Mutating a minibinder against a Mei2-like RNA recognition motif

The target was the Mei2-like C-terminal RNA recognition motif domain-containing protein from Mesangiospermae, or possibly one domain of it.

Target sequence: MFTHLSGFPSLQQMFHATNGRSPMVRVSTSYDATNERIRSRRHDGNSAQSENKKQFELDLDRIAKGEDSRTTLMIKNIPNKYNCKLLLAVIDENHRGTYDFIYLPIDFKNKCNVGYAFINMTDPQHIIPFYKTFNGKKWEKFNSEKVASLAYGRIQGRNALIAHFSEL

Starting binder sequence: MKIIEIWVNNDKVDEVIDKIIELFEPSEDERERLRAALDLEKDGDEREFIFFSGDDYLEFVATREGNGVFINIVDLDEEEE

Folding the sequences together gives this model.
């Protein structure tokens, strides 16, 4: 008998009413096996990690030629005091109407953004002027020394962002 | 608990609301109130109200901004630190 089990309300119901513990045992065993497999695949990949970084780099020539159709960018190095309205105001100075989704994750504990945001452009061609405006440029508010940088997001497309933003 | 700050174009506000309903599981009446955010017409128009998610009180705020809507959800217990 684990004394620590008394903290599980539904499992306590199962022990006292239905005798269950099955969810706890099943869950622990499955997760350990899954985690080992995933780590093994990732540990093999120094080359894969280098390729993953290159995969997310913006290449303006490929965008201009229509060779990269991705539309979702990660905006990085955002000063922590920016909120989503302020970020949108900055973007709208020159890029109004070019995007259809913005998500700025907020750190629950600090009540500040986590330093990055996701934006989905309505057309890959809008990335070129967006890149020229922001990439390598200093943010103007809050006396920040941070310099914005852009990369492709791993999750691509407005529908995927809407479905999965809670996981970012 | 995460704070949600999202802007989405008008044609997908309903899908963001559907995801919020999935995440927070509000009551049927509260779901109808969340969907009222789809009726914001004038720039700056705002809807806000408090709803339950489990034992937590949350504040939903939706604001018309351009051709889309800001959607914020905050935990009221956090606002009173």
């Amino acid at each position: 008998m684990f004394t620590h089990l008394s903290g599980f309300p539904s499992l306590q119901q199962m022990f006292h009413a239905t005798n269950g513990r099955s969810p706890m045992v099943r869950v622990s065993t499955s997760y350990d096996a899954t985690n080992e497999r995933i780590r093994s695949r990732r540990h093999d990949g120094n080359s894969a990690q280098s390729e993953n970084k290159k995969q997310f780099e913006l290449d303006l020539d490929r965008i201009a030629k229509g060779e990269d159709s991705r539309t979702t960018l990660m905006i990085k190095n955002i000063p922590n005091k920016y909120n989503c309205k302020l970020l949108l105001a900055v973007i709208d100075e020159n890029h109004r109407g070019t995007y259809d989704f913005i998500y700025l994750p907020i750190d629950f504990k600090n009540k500040c953004n986590v330093g990055y945001a996701f934006i989905n452009m309505t057309d890959p061609q809008h990335i070129i002027p967006f890149y020229k405006t922001f990439n390598g440029k200093k943010w103007e508010k809050f006396n920040s020394e941070k310099v914005a940088s852009l990369a492709y997001g791993r999750i691509q497309g407005r529908n995927a962002l809407i479905a999965h933003f809670s996981e970012l | 608990m995460k704070i949600i700050e999202i802007w989405v174009n008008n044609d997908k506000v309903d899908e963001v609301i559907d995801k919020i309903i999935e995440l927070f599981e509000p009551s049927e009446d509260e779901r109808e109130r969340l969907r009222a955010a789809l009726d914001l017409e004038k720039d700056g128009d705002e809807r806000e109200f408090i709803f339950f998610s489990g034992d937590d009180y949350l504040e939903f705020v939706a604001t018309r901004e351009g051709n889309g809507v800001f959607i914020n959800i905050v935990d009221l217990d956090e606002e009173e630190e």

Nothing here rests on measurement: every structure and every effect on binding is a prediction.

Trial 1. With E5M in the binder's first strand, binding was likely to be far poorer than in the parent, the starting design. E5 had touched target C84 and I106, hydrogen bonded to the C84 backbone, and paired backbone to backbone with L104. The variant could not be placed reliably. Methionine cannot match a carboxylate as a hydrogen-bond acceptor, so it probably gave up the link to C84.

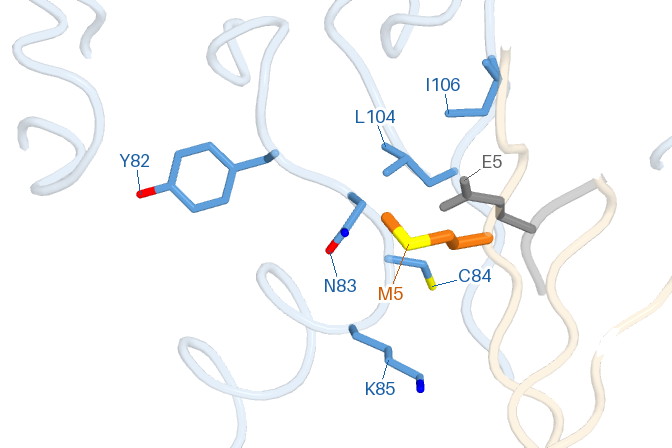
E5M overlaid on the parent's pose near target C84, L104 and I106, with the old side chain gray, the new one orange and target residues blue. Dashes in these pictures mark polar contacts in a single prediction; some don't hold up in repeat predictions, and the text doesn't count them.

Trial 2. After I3K, predicted affinity was greatly diminished. Binder I3, in the same strand, had rested against target I106, and the variant's placement was uncertain. One possible cause was the added positive charge near that hydrophobic residue and the target's K111.

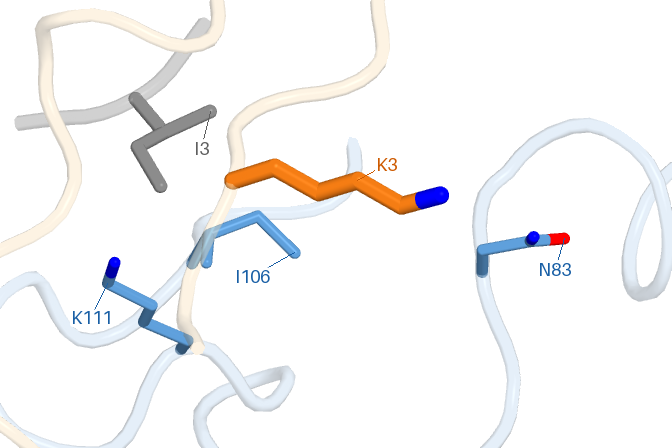
I3K overlaid on the parent's pose, with target N83, I106 and K111.

Trial 3. Once K2Q and E5V were made, the modelled interaction was severely undermined. Binder K2, just before the first strand, had hydrogen bonded to the backbone of target S166. No dependable binding mode emerged. Valine, like methionine, lacks the carboxylate that reached target C84, but the two mutations could not be judged separately.

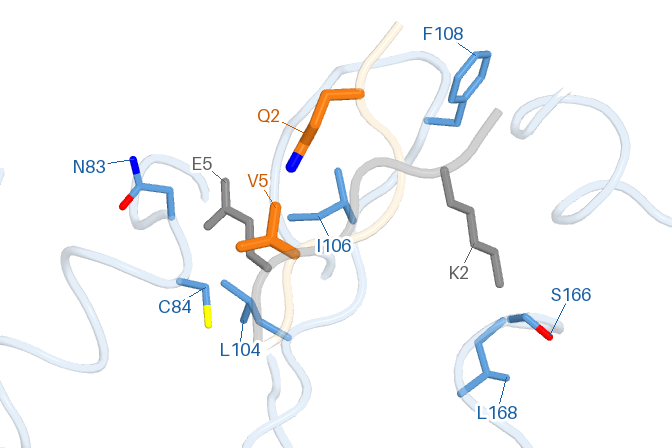
K2Q and E5V, with target C84, L104, I106 and S166.

Trial 4. With I6F and E78Q, the binder likely ranked far below the parent. I6, in the first strand, had nestled against target F101, Y103 and F165, while the loop residue E78 had touched target F108 and K111. The model did not settle on a placement. Phenylalanine may have crowded the aromatic cluster, or neutralizing E78 may have removed an attraction to the lysine.

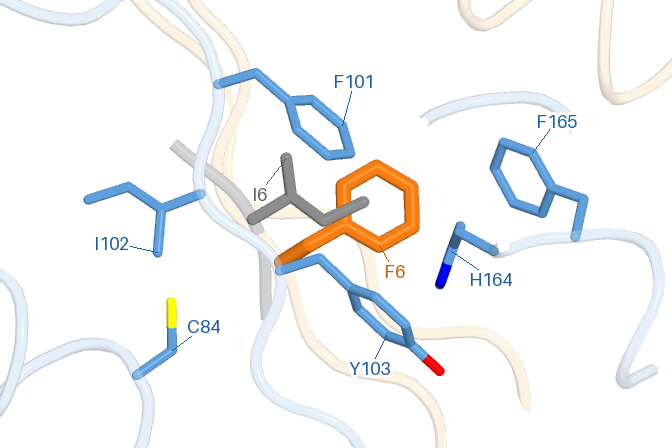
I6F, with target F101, Y103 and F165.

Trial 5. The binder with W7Y and E78Q was predicted to underperform the parent badly. W7 had lain against target L88, Y99 and D100 while its backbone paired with I102. The variant's contacts could not be trusted. Tyrosine offers less ring surface than tryptophan, but the accompanying E78Q left the cause open.

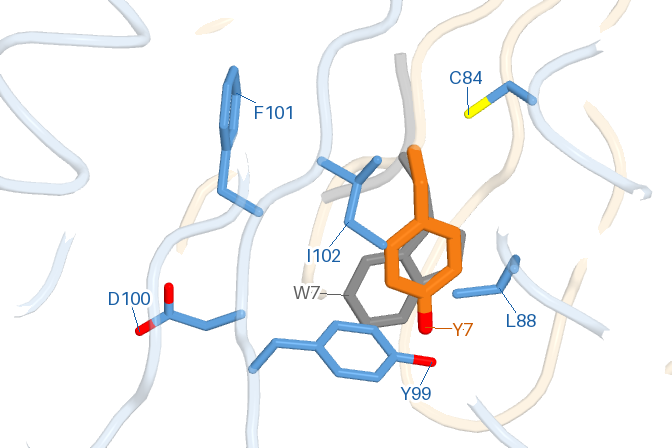
W7Y overlaid on the parent's pose, with target L88, Y99, D100 and I102.

Trial 6. The I6V variant was computed to engage the target far less strongly than the parent did, and its position was poorly defined. Valine keeps isoleucine's branching and lacks just one carbon. So large a penalty for so small a change suggested that the space beside target F101, Y103 and F165 needed precise filling.

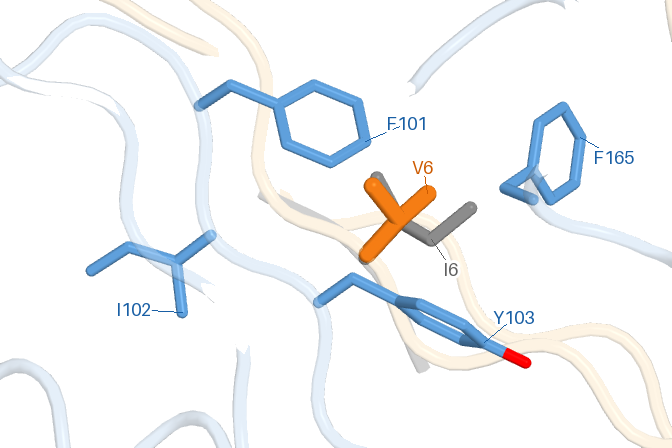
I6V, with target F101, Y103 and F165.

Trial 7. With D11R and E78L made together, binding was likely to be far poorer. Binder D11, in the loop after the first strand, had formed a salt bridge with target R158. No reliable complex was obtained. Arginine could have turned that attraction into repulsion, although leucine also removed the acid beside target K111.

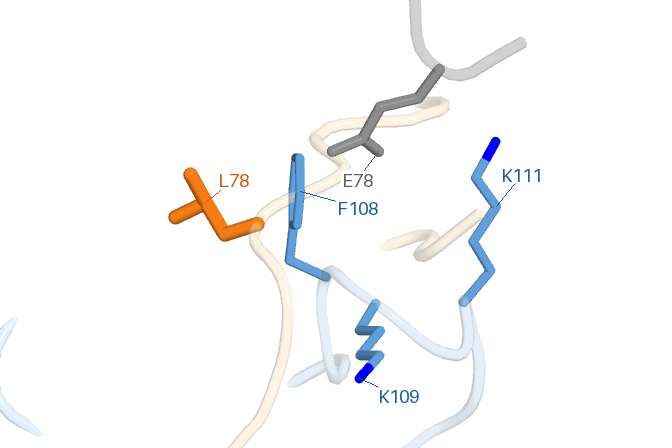
E78L overlaid on the parent's pose, with target F108, K109 and K111.

Trial 8. For I6S, predicted affinity fell far below the parent's, again without a credible placement. Small, polar serine would leave the target's F101, Y103 and F165 with little hydrophobic cover. Together with valine and, less cleanly, phenylalanine, it pointed to a site that suited isoleucine's size and shape.

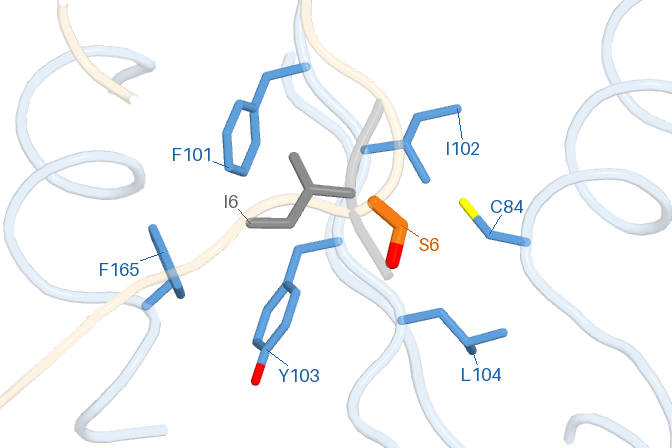
I6S overlaid on the parent's pose, with target F101, Y103 and F165.

Trial 9. Once E78L was made alone, the modelled interaction was weakened and the binder's position became uncertain. Leucine could in principle suit target F108, but offered no charge to complement K111. The loss was smaller than in trial 7, suggesting that D11R had added a cost of its own.

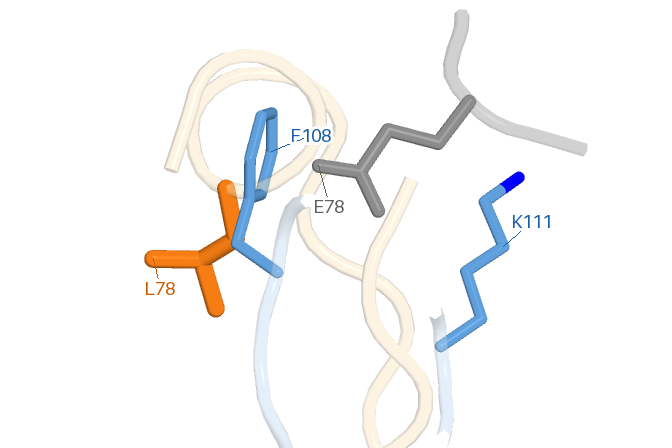
E78L overlaid on the parent's pose, with target F108 and K111.

Trial 10. With F52R, the binder likely ranked far above the parent. Position 52 lay in the binder's second strand, and neither phenylalanine nor arginine touched the target consistently, so contacts did not explain the gain. An indirect effect on the binder's fold or charge was possible. This variant became the parent.

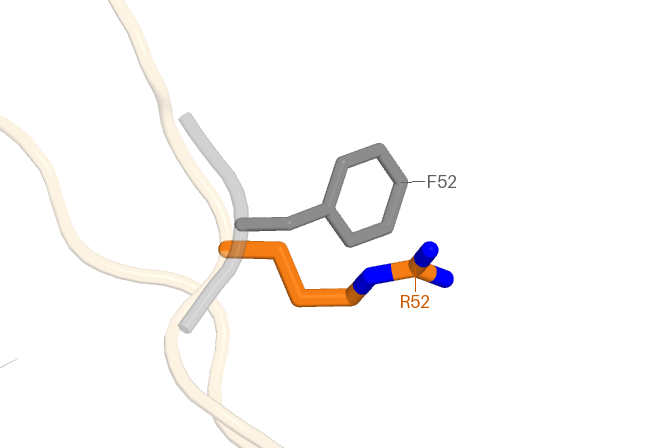
F52R, with no target residue near enough to be drawn.

Trial 11. The binder with I3Q was predicted to outbind the parent. Glutamine kept the contact with target I106, added a backbone-to-backbone hydrogen bond to it, and reached F108. As the binder shifted, its I4 met target Y103 and its K2 met F165 and L168, while contacts including the salt bridge from binder D11 to target R158 were lost. Extended strand pairing may have outweighed those losses. Glutamine, unlike the lysine tried on the earlier parent, added no charge. I3Q was carried forward alongside F52R.

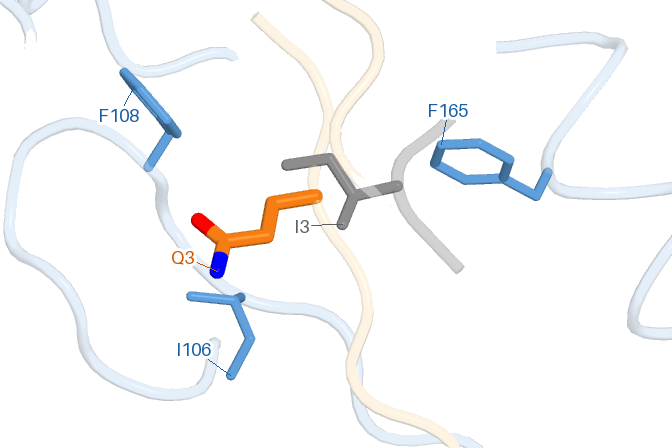
I3Q, with the old binder overlaid on the new pose beside target I106, F108 and F165.

Trial 12. The V16T variant was computed to engage the target less strongly than the parent did. V16, in the binder's first helix, had touched target F101 and I162; threonine kept only I162. The binder shifted, gaining a hydrogen bond from its E15 to target N159 but losing contacts near its N terminus. Since the two side chains are similar in shape, the likely problem was a hydroxyl in a hydrophobic site.

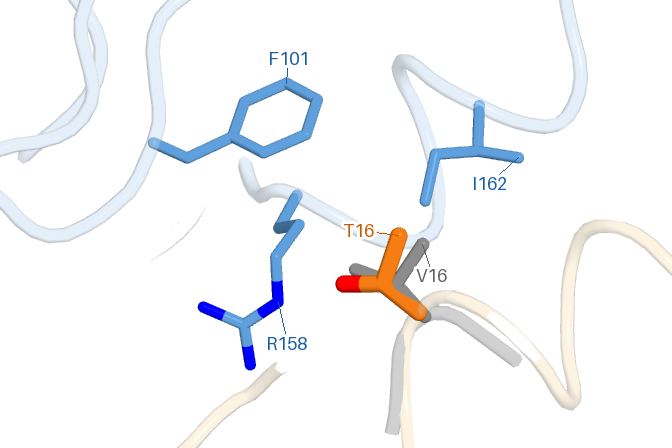
V16T, with target F101, R158 and I162.

Trial 13. With K2R and E81P, binding was likely to be comparable to the parent's. Arginine kept lysine's contacts with target F165 and L168, but hydrogen bonded to the backbones of F165 and S166 instead of L168. The binder's last residue, 81, made no lasting contact in either form, and its W7 lost a contact with target I102. One long, basic side chain apparently substituted for another. The parent was kept.

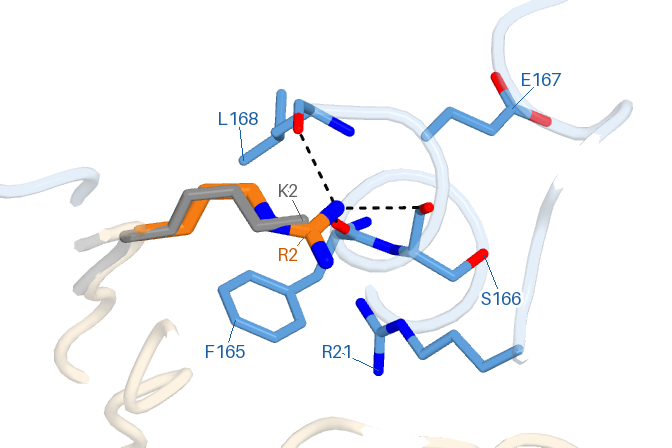
K2R, with the old binder overlaid on the new pose beside target F165, S166 and L168.

Trial 14. After I73L, predicted affinity was sharply diminished. Both residues, in the binder's fourth strand, touched target F165, but the complex rearranged. Binder V16, L23 and L58 gained contacts, while I6 lost target F101, W7 lost a contact with I102, and K2 lost F165. Leucine's different branching may have displaced the first strand from its best fit.

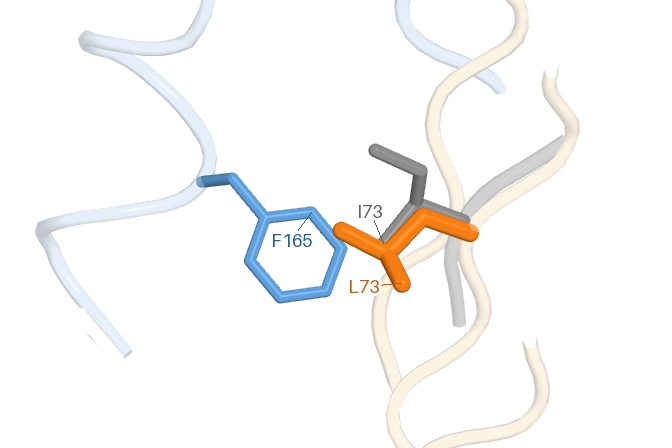
I73L, with target F165.

Trial 15. Once K19E was made, the modelled interaction was severely undermined. K19, in the binder's first helix, had lain against target N159 and I162. Glutamate kept N159 and formed a salt bridge with R158, but left I162. Binder I4, W7 and K12 also lost contacts with target P105, I102 and D100, respectively. The new charge pair may have drawn the binder out of position, so an added salt bridge was no guarantee of improvement.

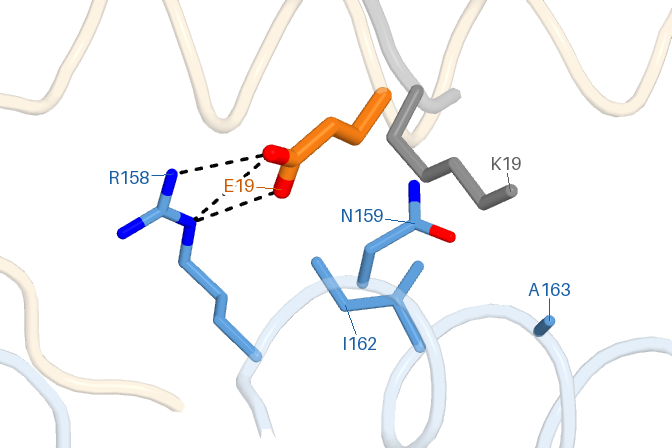
K19E, with target R158, N159, I162 and A163.

Trial 16. With M1I, the binder likely ranked below the parent. Its terminal methionine had touched target F108, whereas isoleucine made no lasting contact. Binder K2 moved to F108 and abandoned target F165 and L168, while E15 gained a hydrogen bond to target N159. The shorter, branched side chain perhaps lacked methionine's reach.

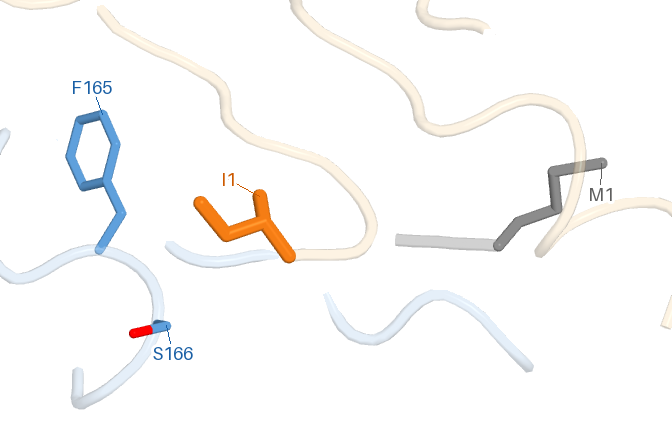
M1I, with the old binder overlaid on the new pose beside target F165 and S166.

Trial 17. The binder with K12Y and E15L was predicted to outbind the parent. K12, in the loop before the first helix, had touched target D100 and R158, putting two positive charges close together. Tyrosine kept both contacts and hydrogen bonded to R158. In the helix, L15 traded glutamate's salt bridge with R158 for hydrophobic contact with target I162. Binder I6 regained target F165 and K19 hydrogen bonded to the A163 backbone, although K2 and Q3 lost some contacts. Relieved repulsion and better hydrophobic cover were both plausible, and neither mutation was tested alone. Both were kept.

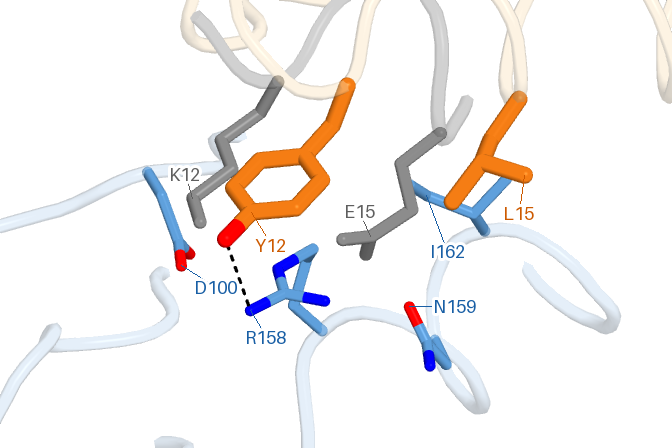
K12Y and E15L, with target D100, R158, N159 and I162.

The best design carried I3Q, K12Y, E15L and F52R. It was predicted to bind far better than the start, with a confidently modelled interface.

Final binder sequence: MKQIEIWVNNDYVDLVIDKIIELFEPSEDERERLRAALDLEKDGDEREFIFRSGDDYLEFVATREGNGVFINIVDLDEEEE

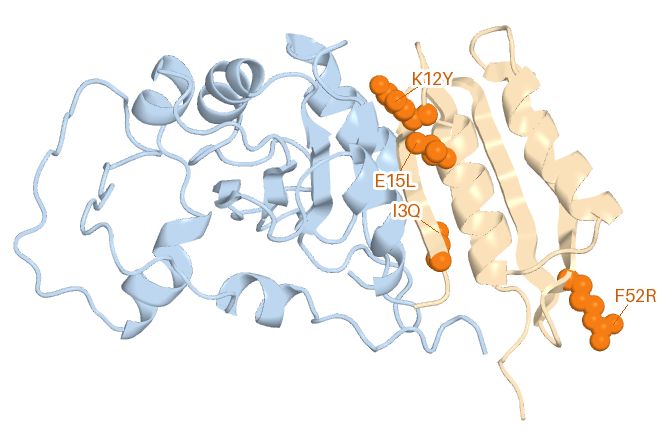
The final complex, with the target pale blue, the binder pale orange and the mutated side chains as orange spheres.

The predictions favored a binder whose first strand paired with target D100, I102 and L104. Along that strand, they preferred neutral glutamine at position 3 beside target I106, glutamate at 5 for the C84 backbone, and isoleucine at 6 against F101, Y103 and F165. Tryptophan at 7 covered target L88 and Y99, though its replacement was never tested alone.

Around target R158 and I162, the favored combination was tyrosine at binder position 12, leucine at 15, valine at 16 and lysine at 19. Elsewhere in the binder, isoleucine at 73 was preferred, as was arginine at 52 for reasons the contacts did not reveal. Methionine at 1 and glutamate at 78 also fared better than their replacements, although neither touched the target steadily in the final model.

The predictions argued against lysine at binder position 3, losing the carboxylate at 5, a polar group at 16 or an acid at 19. Even conservative hydrophobic swaps at 6 and 73 were costly, suggesting that the surface around target F165 rewarded an exact fit.